Q: The target is a DUF3630 family protein: MAKPFLTVLVKGSFPEAFGFVETLLQPLGFLLVNPDSGQITHWSDDGQQIAVSRTWIIDEAPTGKAKNVQFWQSGCDDLFVSWIDASPGWEFSFHLDGVTPELKVALATALSNAILVDLRLQYGEECALRIEFD

The starting binder is a nanobody: QVQLVESGGGLVQAGGSLRLSCAASGYIFDIFVMGWYRQAPGKERELVAGILLINDYTYYADSVKGRFTISRDNAKNTVYLQMNSLKPEDTAVYYCAATLLSDIGKQYWGQGTQVTVSS

A: All structures and outcomes here are computed predictions, not laboratory measurements.

Q: Numbering each chain sequentially, what does F32W in the binder's CDR1 do?

A: It ranks lower than the start, which stays the best design so far. Tryptophan enlarges an already aromatic side chain, but neither design has a reliable placement on the target, so contacts cannot explain the drop.

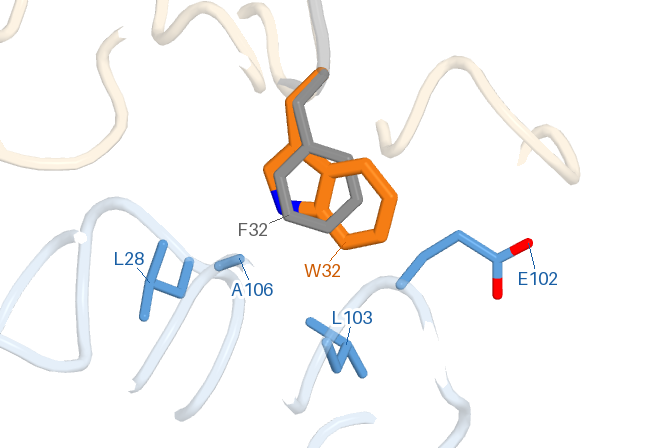
F32W near target L28, E102, L103 and A106, with the old binder overlaid on the new pose, the old side chain gray, the new one orange and target residues blue. These views use one predicted model apiece and draw its polar contacts as dashes; the discussion ignores those that don't recur across predictions.

Q: What about Y59R in CDR2?

A: This is also expected to hurt, and Y59 stays. A flexible, positive side chain replaces an aromatic ring, and the binding geometry is uncertain with either.

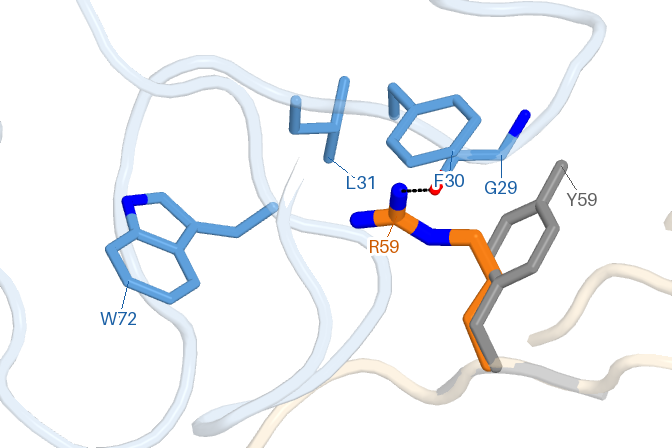
Y59R near target G29, F30, L31 and W72, with the old binder overlaid on the new pose.

Q: How does T99V/Q107R in CDR3 fare?

A: The pair ranks lower and is dropped. It removes a hydroxyl and adds a positive charge, but the pose remains unsettled, and neither substitution can be singled out.

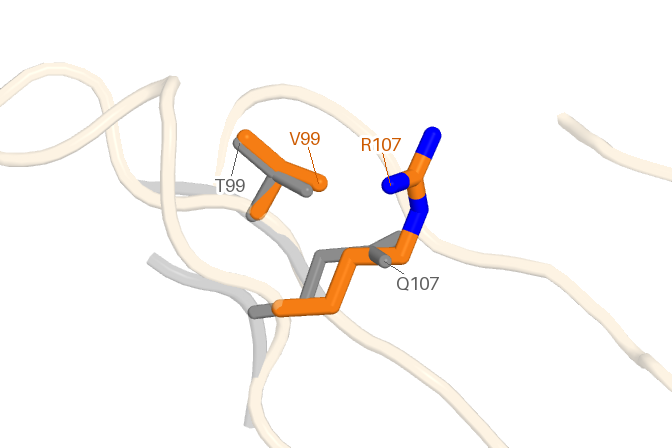
T99V/Q107R, with the old binder overlaid on the new pose and no target residue near enough to draw.

Q: And F32L/Y57L, across CDR1 and CDR2?

A: It ranks lower, so the start is retained. Two aromatic rings give way to smaller leucines, again with no dependable pose to show why that matters.

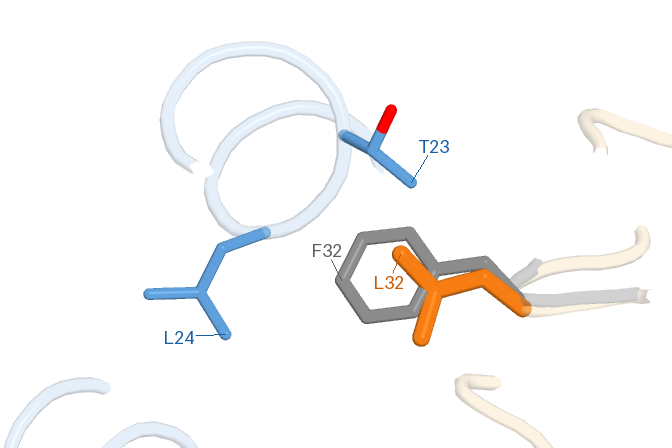
F32L near target T23 and L24, with the old binder overlaid on the new pose.

Q: What happens with G105L in CDR3?

A: This variant ranks far higher and becomes the best design so far. The nanobody now has a well-defined predicted pose, with L105 against the target's helical residues F20, T23 and D118. Glycine has no side chain to offer there, so leucine probably supplies a missing hydrophobic anchor. It may also make the loop less flexible.

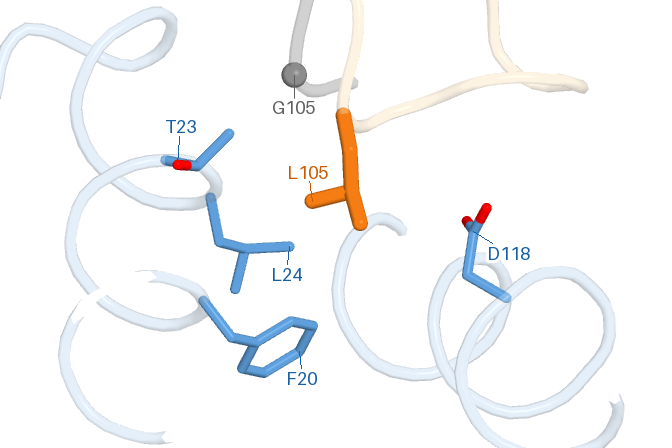
G105L with target F20, T23, L24 and D118.

Q: Building on that, what does Y57F/D103S do?

A: It is expected to help, and both substitutions are carried forward. In CDR2, Y57 lies against target E102 and L103; phenylalanine sheds the hydroxyl, keeps those contacts and adds target T100. In CDR3, D103 sits close to the target's likewise negative D118, which the neutral serine only grazes. Better ring packing and relief of repulsion are both plausible, and this variant cannot separate them.

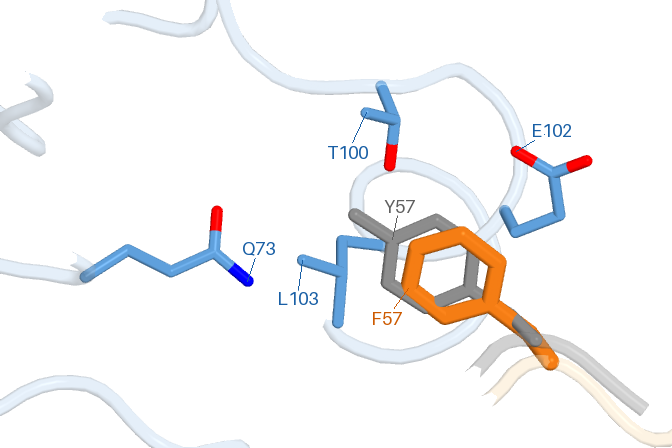
Y57F with target Q73, T100, E102 and L103.

Q: What about T99V by itself?

A: It ranks higher and joins the best design so far. Threonine hardly reaches target P27, whereas valine rests against it, and binder F32 gains a contact with target L28. Swapping a hydroxyl for a methyl group likely suits proline's nonpolar ring. The earlier T99V came with Q107R and in a design without a settled pose, so that result is no verdict on valine alone.

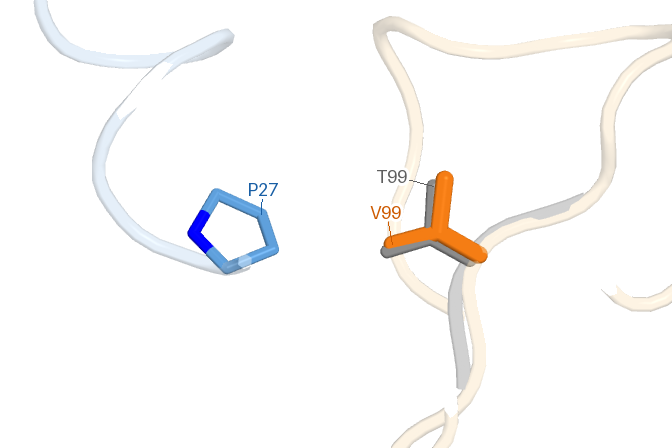
T99V with target P27.

Q: How does F57R/Q107S compare?

A: It ranks far lower and is set aside. Before the change, binder F57 lies on target T100, E102 and L103, and binder Q107 on target P27; afterward, no reliable pose remains. Arginine might seem a partner for E102, but any such attraction fails to rescue this pair. Losing the ring, shortening residue 107, or both could be responsible.

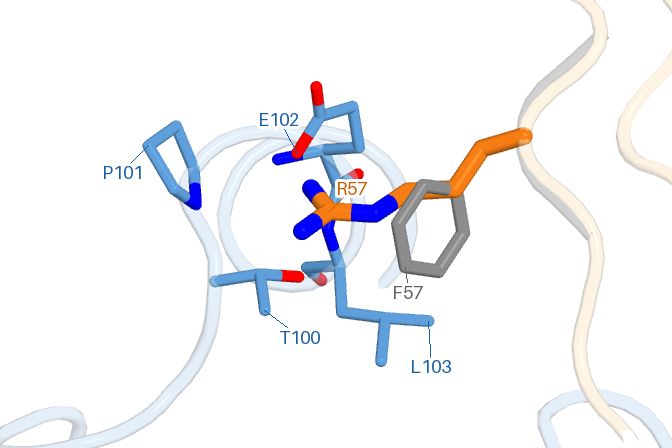
F57R overlaid on the earlier design's pose, with target T100, P101, E102 and L103.

Q: What does I104L/L105G do in CDR3?

A: It is expected to hurt badly, so neither is kept. Binder I104 contacts target A110 and A114 and makes a backbone hydrogen bond to D118, while leucine there only brushes A114 and D118. Binder L105 covers target F20, T23, D118 and L119, but glycine leaves just a faint touch on T23. Binder F32 also loses target L28. The loop appears to lose its hydrophobic grip, consistent with G105L, though the share due to I104L is unknown.

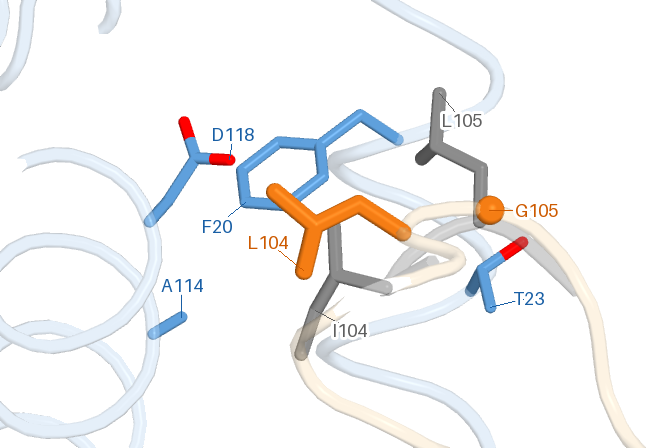
I104L/L105G near target F20, T23, A114 and D118, with the old binder overlaid on the new pose.

Q: And F57E alone?

A: The variant ranks far lower, and F57 stays. The ring's contacts with target T100, E102 and L103 give way to an uncertain pose, so this single substitution shows that position 57 matters. Glutamate probably fits poorly because it removes a broad nonpolar face and brings negative charge near E102.

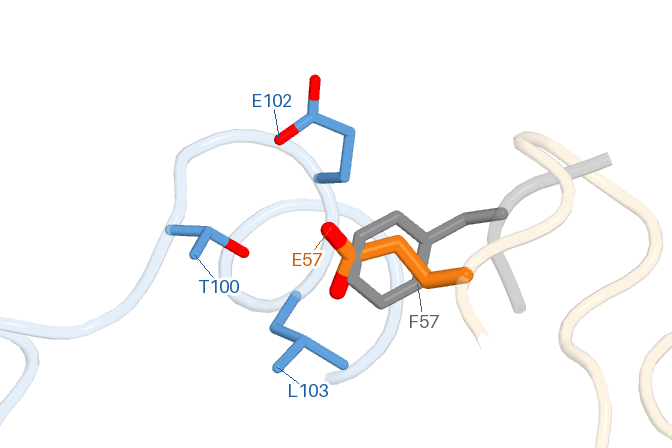
F57E with target T100, E102 and L103.

Q: What comes of F29D/I54E, in CDR1 and CDR2?

A: This pair ranks higher and is carried forward. Both substitutions turn hydrophobic side chains into acidic ones, yet neither position touches the target consistently before or after. Binder L101 even loses its contact with target N113, so the contacts do not explain the gain.

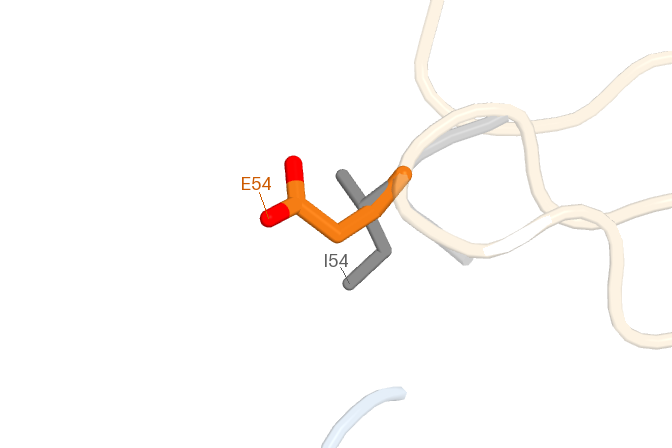
I54E, with no target residue near enough to draw.

Q: How about F57M/I104R?

A: That ranks far lower and is discarded. In the best design so far, binder I104 nestles among target L24, A110, N113 and A114, while F57 covers target T100, E102 and L103. The variant cannot be placed with confidence. A long, charged arginine seems ill suited to that largely nonpolar patch, and methionine lacks the flat ring, but their effects are not separated.

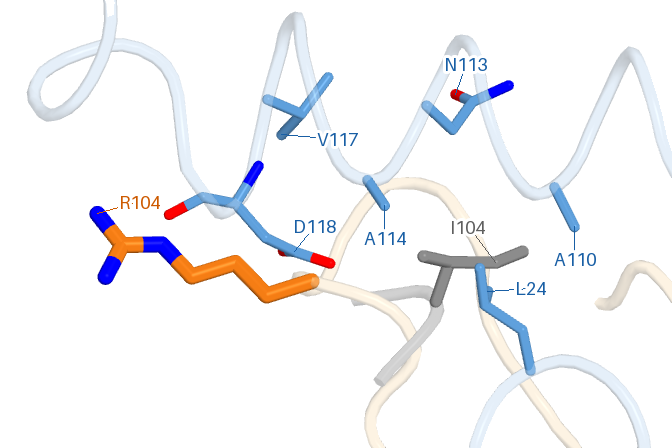
I104R overlaid on the earlier design's pose, with target L24, A110, N113, A114, V117 and D118.

Q: What is predicted for L52I/L105S?

A: It is expected to hurt, so both leucines stay. In CDR2, L52 rests on target E102 and A106, whereas isoleucine only skims them and L103. Serine at 105 keeps the backbone hydrogen bond to target D118 and adds further hydrogen bonding to it, but gives up leucine's packing on F20, T23, L24, A114, D118 and L119. The polar gain apparently cannot repay the lost packing, even with binder L101 back against target N113.

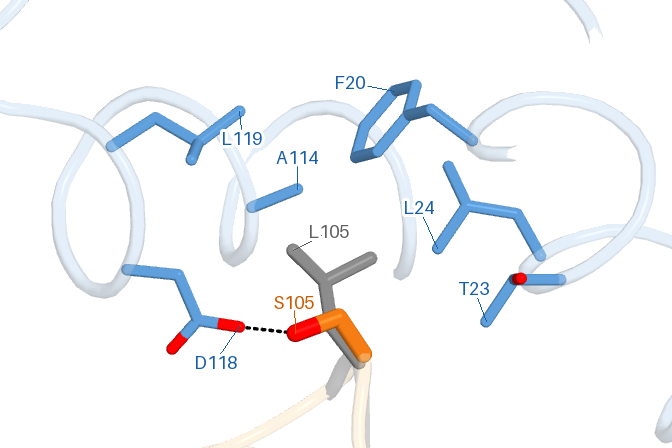
L105S with target F20, T23, L24, A114, D118 and L119.

Q: And F57V/V99I?

A: It ranks far lower and is not kept. The pose becomes unreliable, leaving no clear counterpart to F57's contacts with target T100, E102 and L103, or V99's with target P27. Valine may be too short to replace the ring, or isoleucine may crowd the proline.

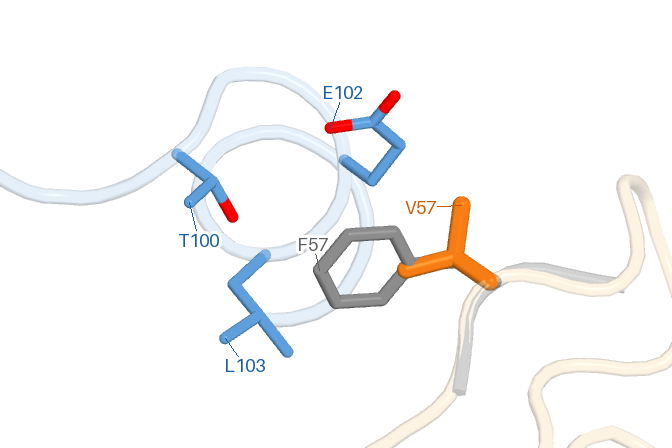
F57V overlaid on the earlier design's pose, with target T100, E102 and L103.

Q: Where does L52V/I104F rank?

A: Far lower, leaving the best design so far unchanged. The shorter valine at 52 keeps target A106 but loses E102. Phenylalanine at 104 retains the backbone hydrogen bond to target D118, but lies against that residue instead of L24, A110, N113 and A114.

Elsewhere, binder V33 and Y59 gain packing on target P27 and Q73, respectively, and binder N55 hydrogen bonds to the backbone of target E102. Meanwhile, binder Y37, F57 and L105 lose their packing on target Q26, T100 and F20. This suggests a shifted interface, perhaps because the ring cannot fit where isoleucine sits, though L52V may contribute.

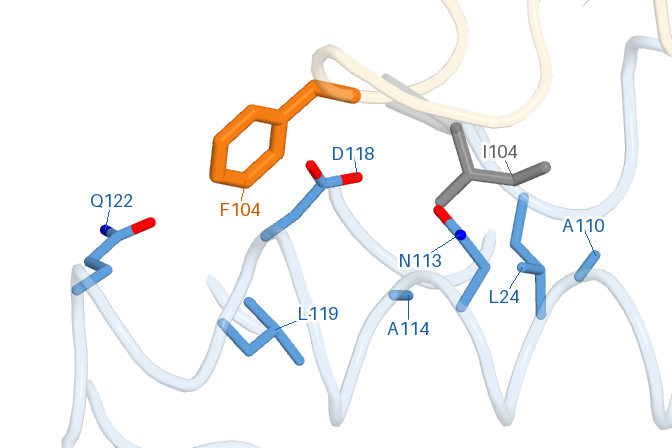
I104F with target L24, A110, N113, A114, D118, L119 and Q122.

Q: What does F32Y/V99H do?

A: It is expected to hurt considerably and is dropped. Binder F32 contacts target L28, A106, T109 and A110. Tyrosine keeps the alanines and hydrogen bonds to the backbone of A106, but loses L28 and T109. Histidine at 99 still meets target P27, although binder Q107 no longer does. New contacts from binder Y59 to target L103 and binder L101 to target N113 do not compensate. Both replacements are larger and more polar, and either may disturb close nonpolar packing.

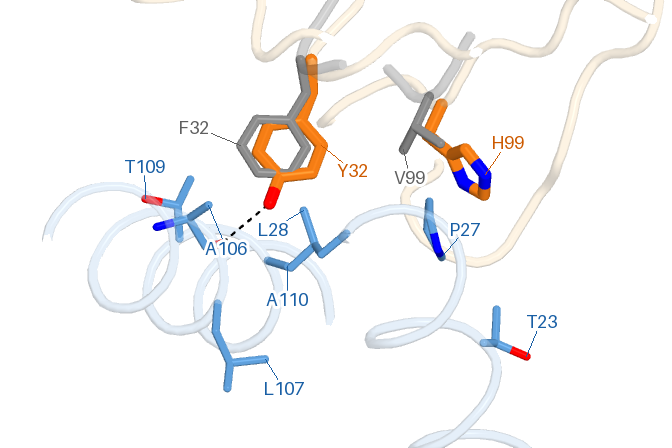
F32Y/V99H with target T23, P27, L28, A106, L107, T109 and A110.

Q: Which design is best overall?

A: The one carrying F29D/I54E/Y57F/T99V/D103S/G105L, which ranks far higher than the start and has a confidently predicted interface.

Its sequence is: QVQLVESGGGLVQAGGSLRLSCAASGYIDDIFVMGWYRQAPGKERELVAGILLENDFTYYADSVKGRFTISRDNAKNTVYLQMNSLKPEDTAVYYCAAVLLSSILKQYWGQGTQVTVSS

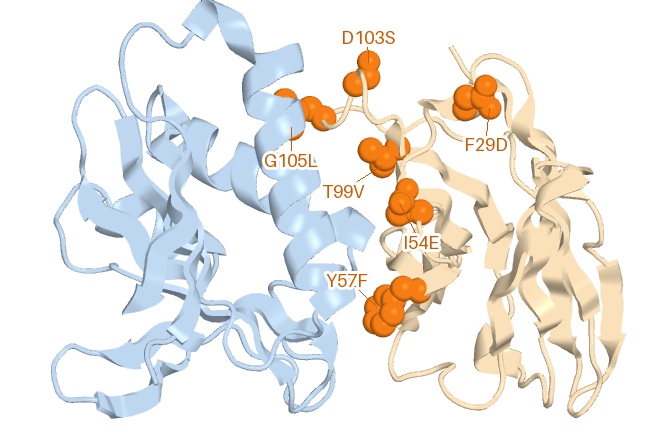
The final complex, with the target pale blue, the binder pale orange and side chains that differ from the start as orange spheres.

Q: What does this target want from a binder?

A: The predictions favor well-fitted nonpolar side chains against its helices. The clearest case is leucine at binder 105, covering target F20, T23, L24, A114 and L119. Beside it, binder I104 meets target L24, A110, N113 and A114, and both make backbone hydrogen bonds to target D118. Valine is favored at 99 against target P27, as is phenylalanine at 57 against target T100, E102 and L103. Binder F32 and L52 add packing around target A106, though in a settled pose they are changed only in pairs.

Polar contacts complete the modelled interface: binder Y37 and Q107 hydrogen bond to target Q26, and binder Y59 and D62 to the backbones of target P27 and G75, respectively. Their individual worth is not established. A neutral residue at 103 may help by avoiding repulsion from target D118, while the acidic pair at 29 and 54 is favored without an evident contact.

The predictions argue against glutamate at 57 and, on the evidence of paired substitutions, against other nonaromatic residues there, glycine or serine at 105, charge or a different shape at 104, beta-branched residues at 52, and larger side chains at 32 or 99. Variants that gain hydrogen bonds while giving up nonpolar packing rank lower, so that packing is the first thing to preserve.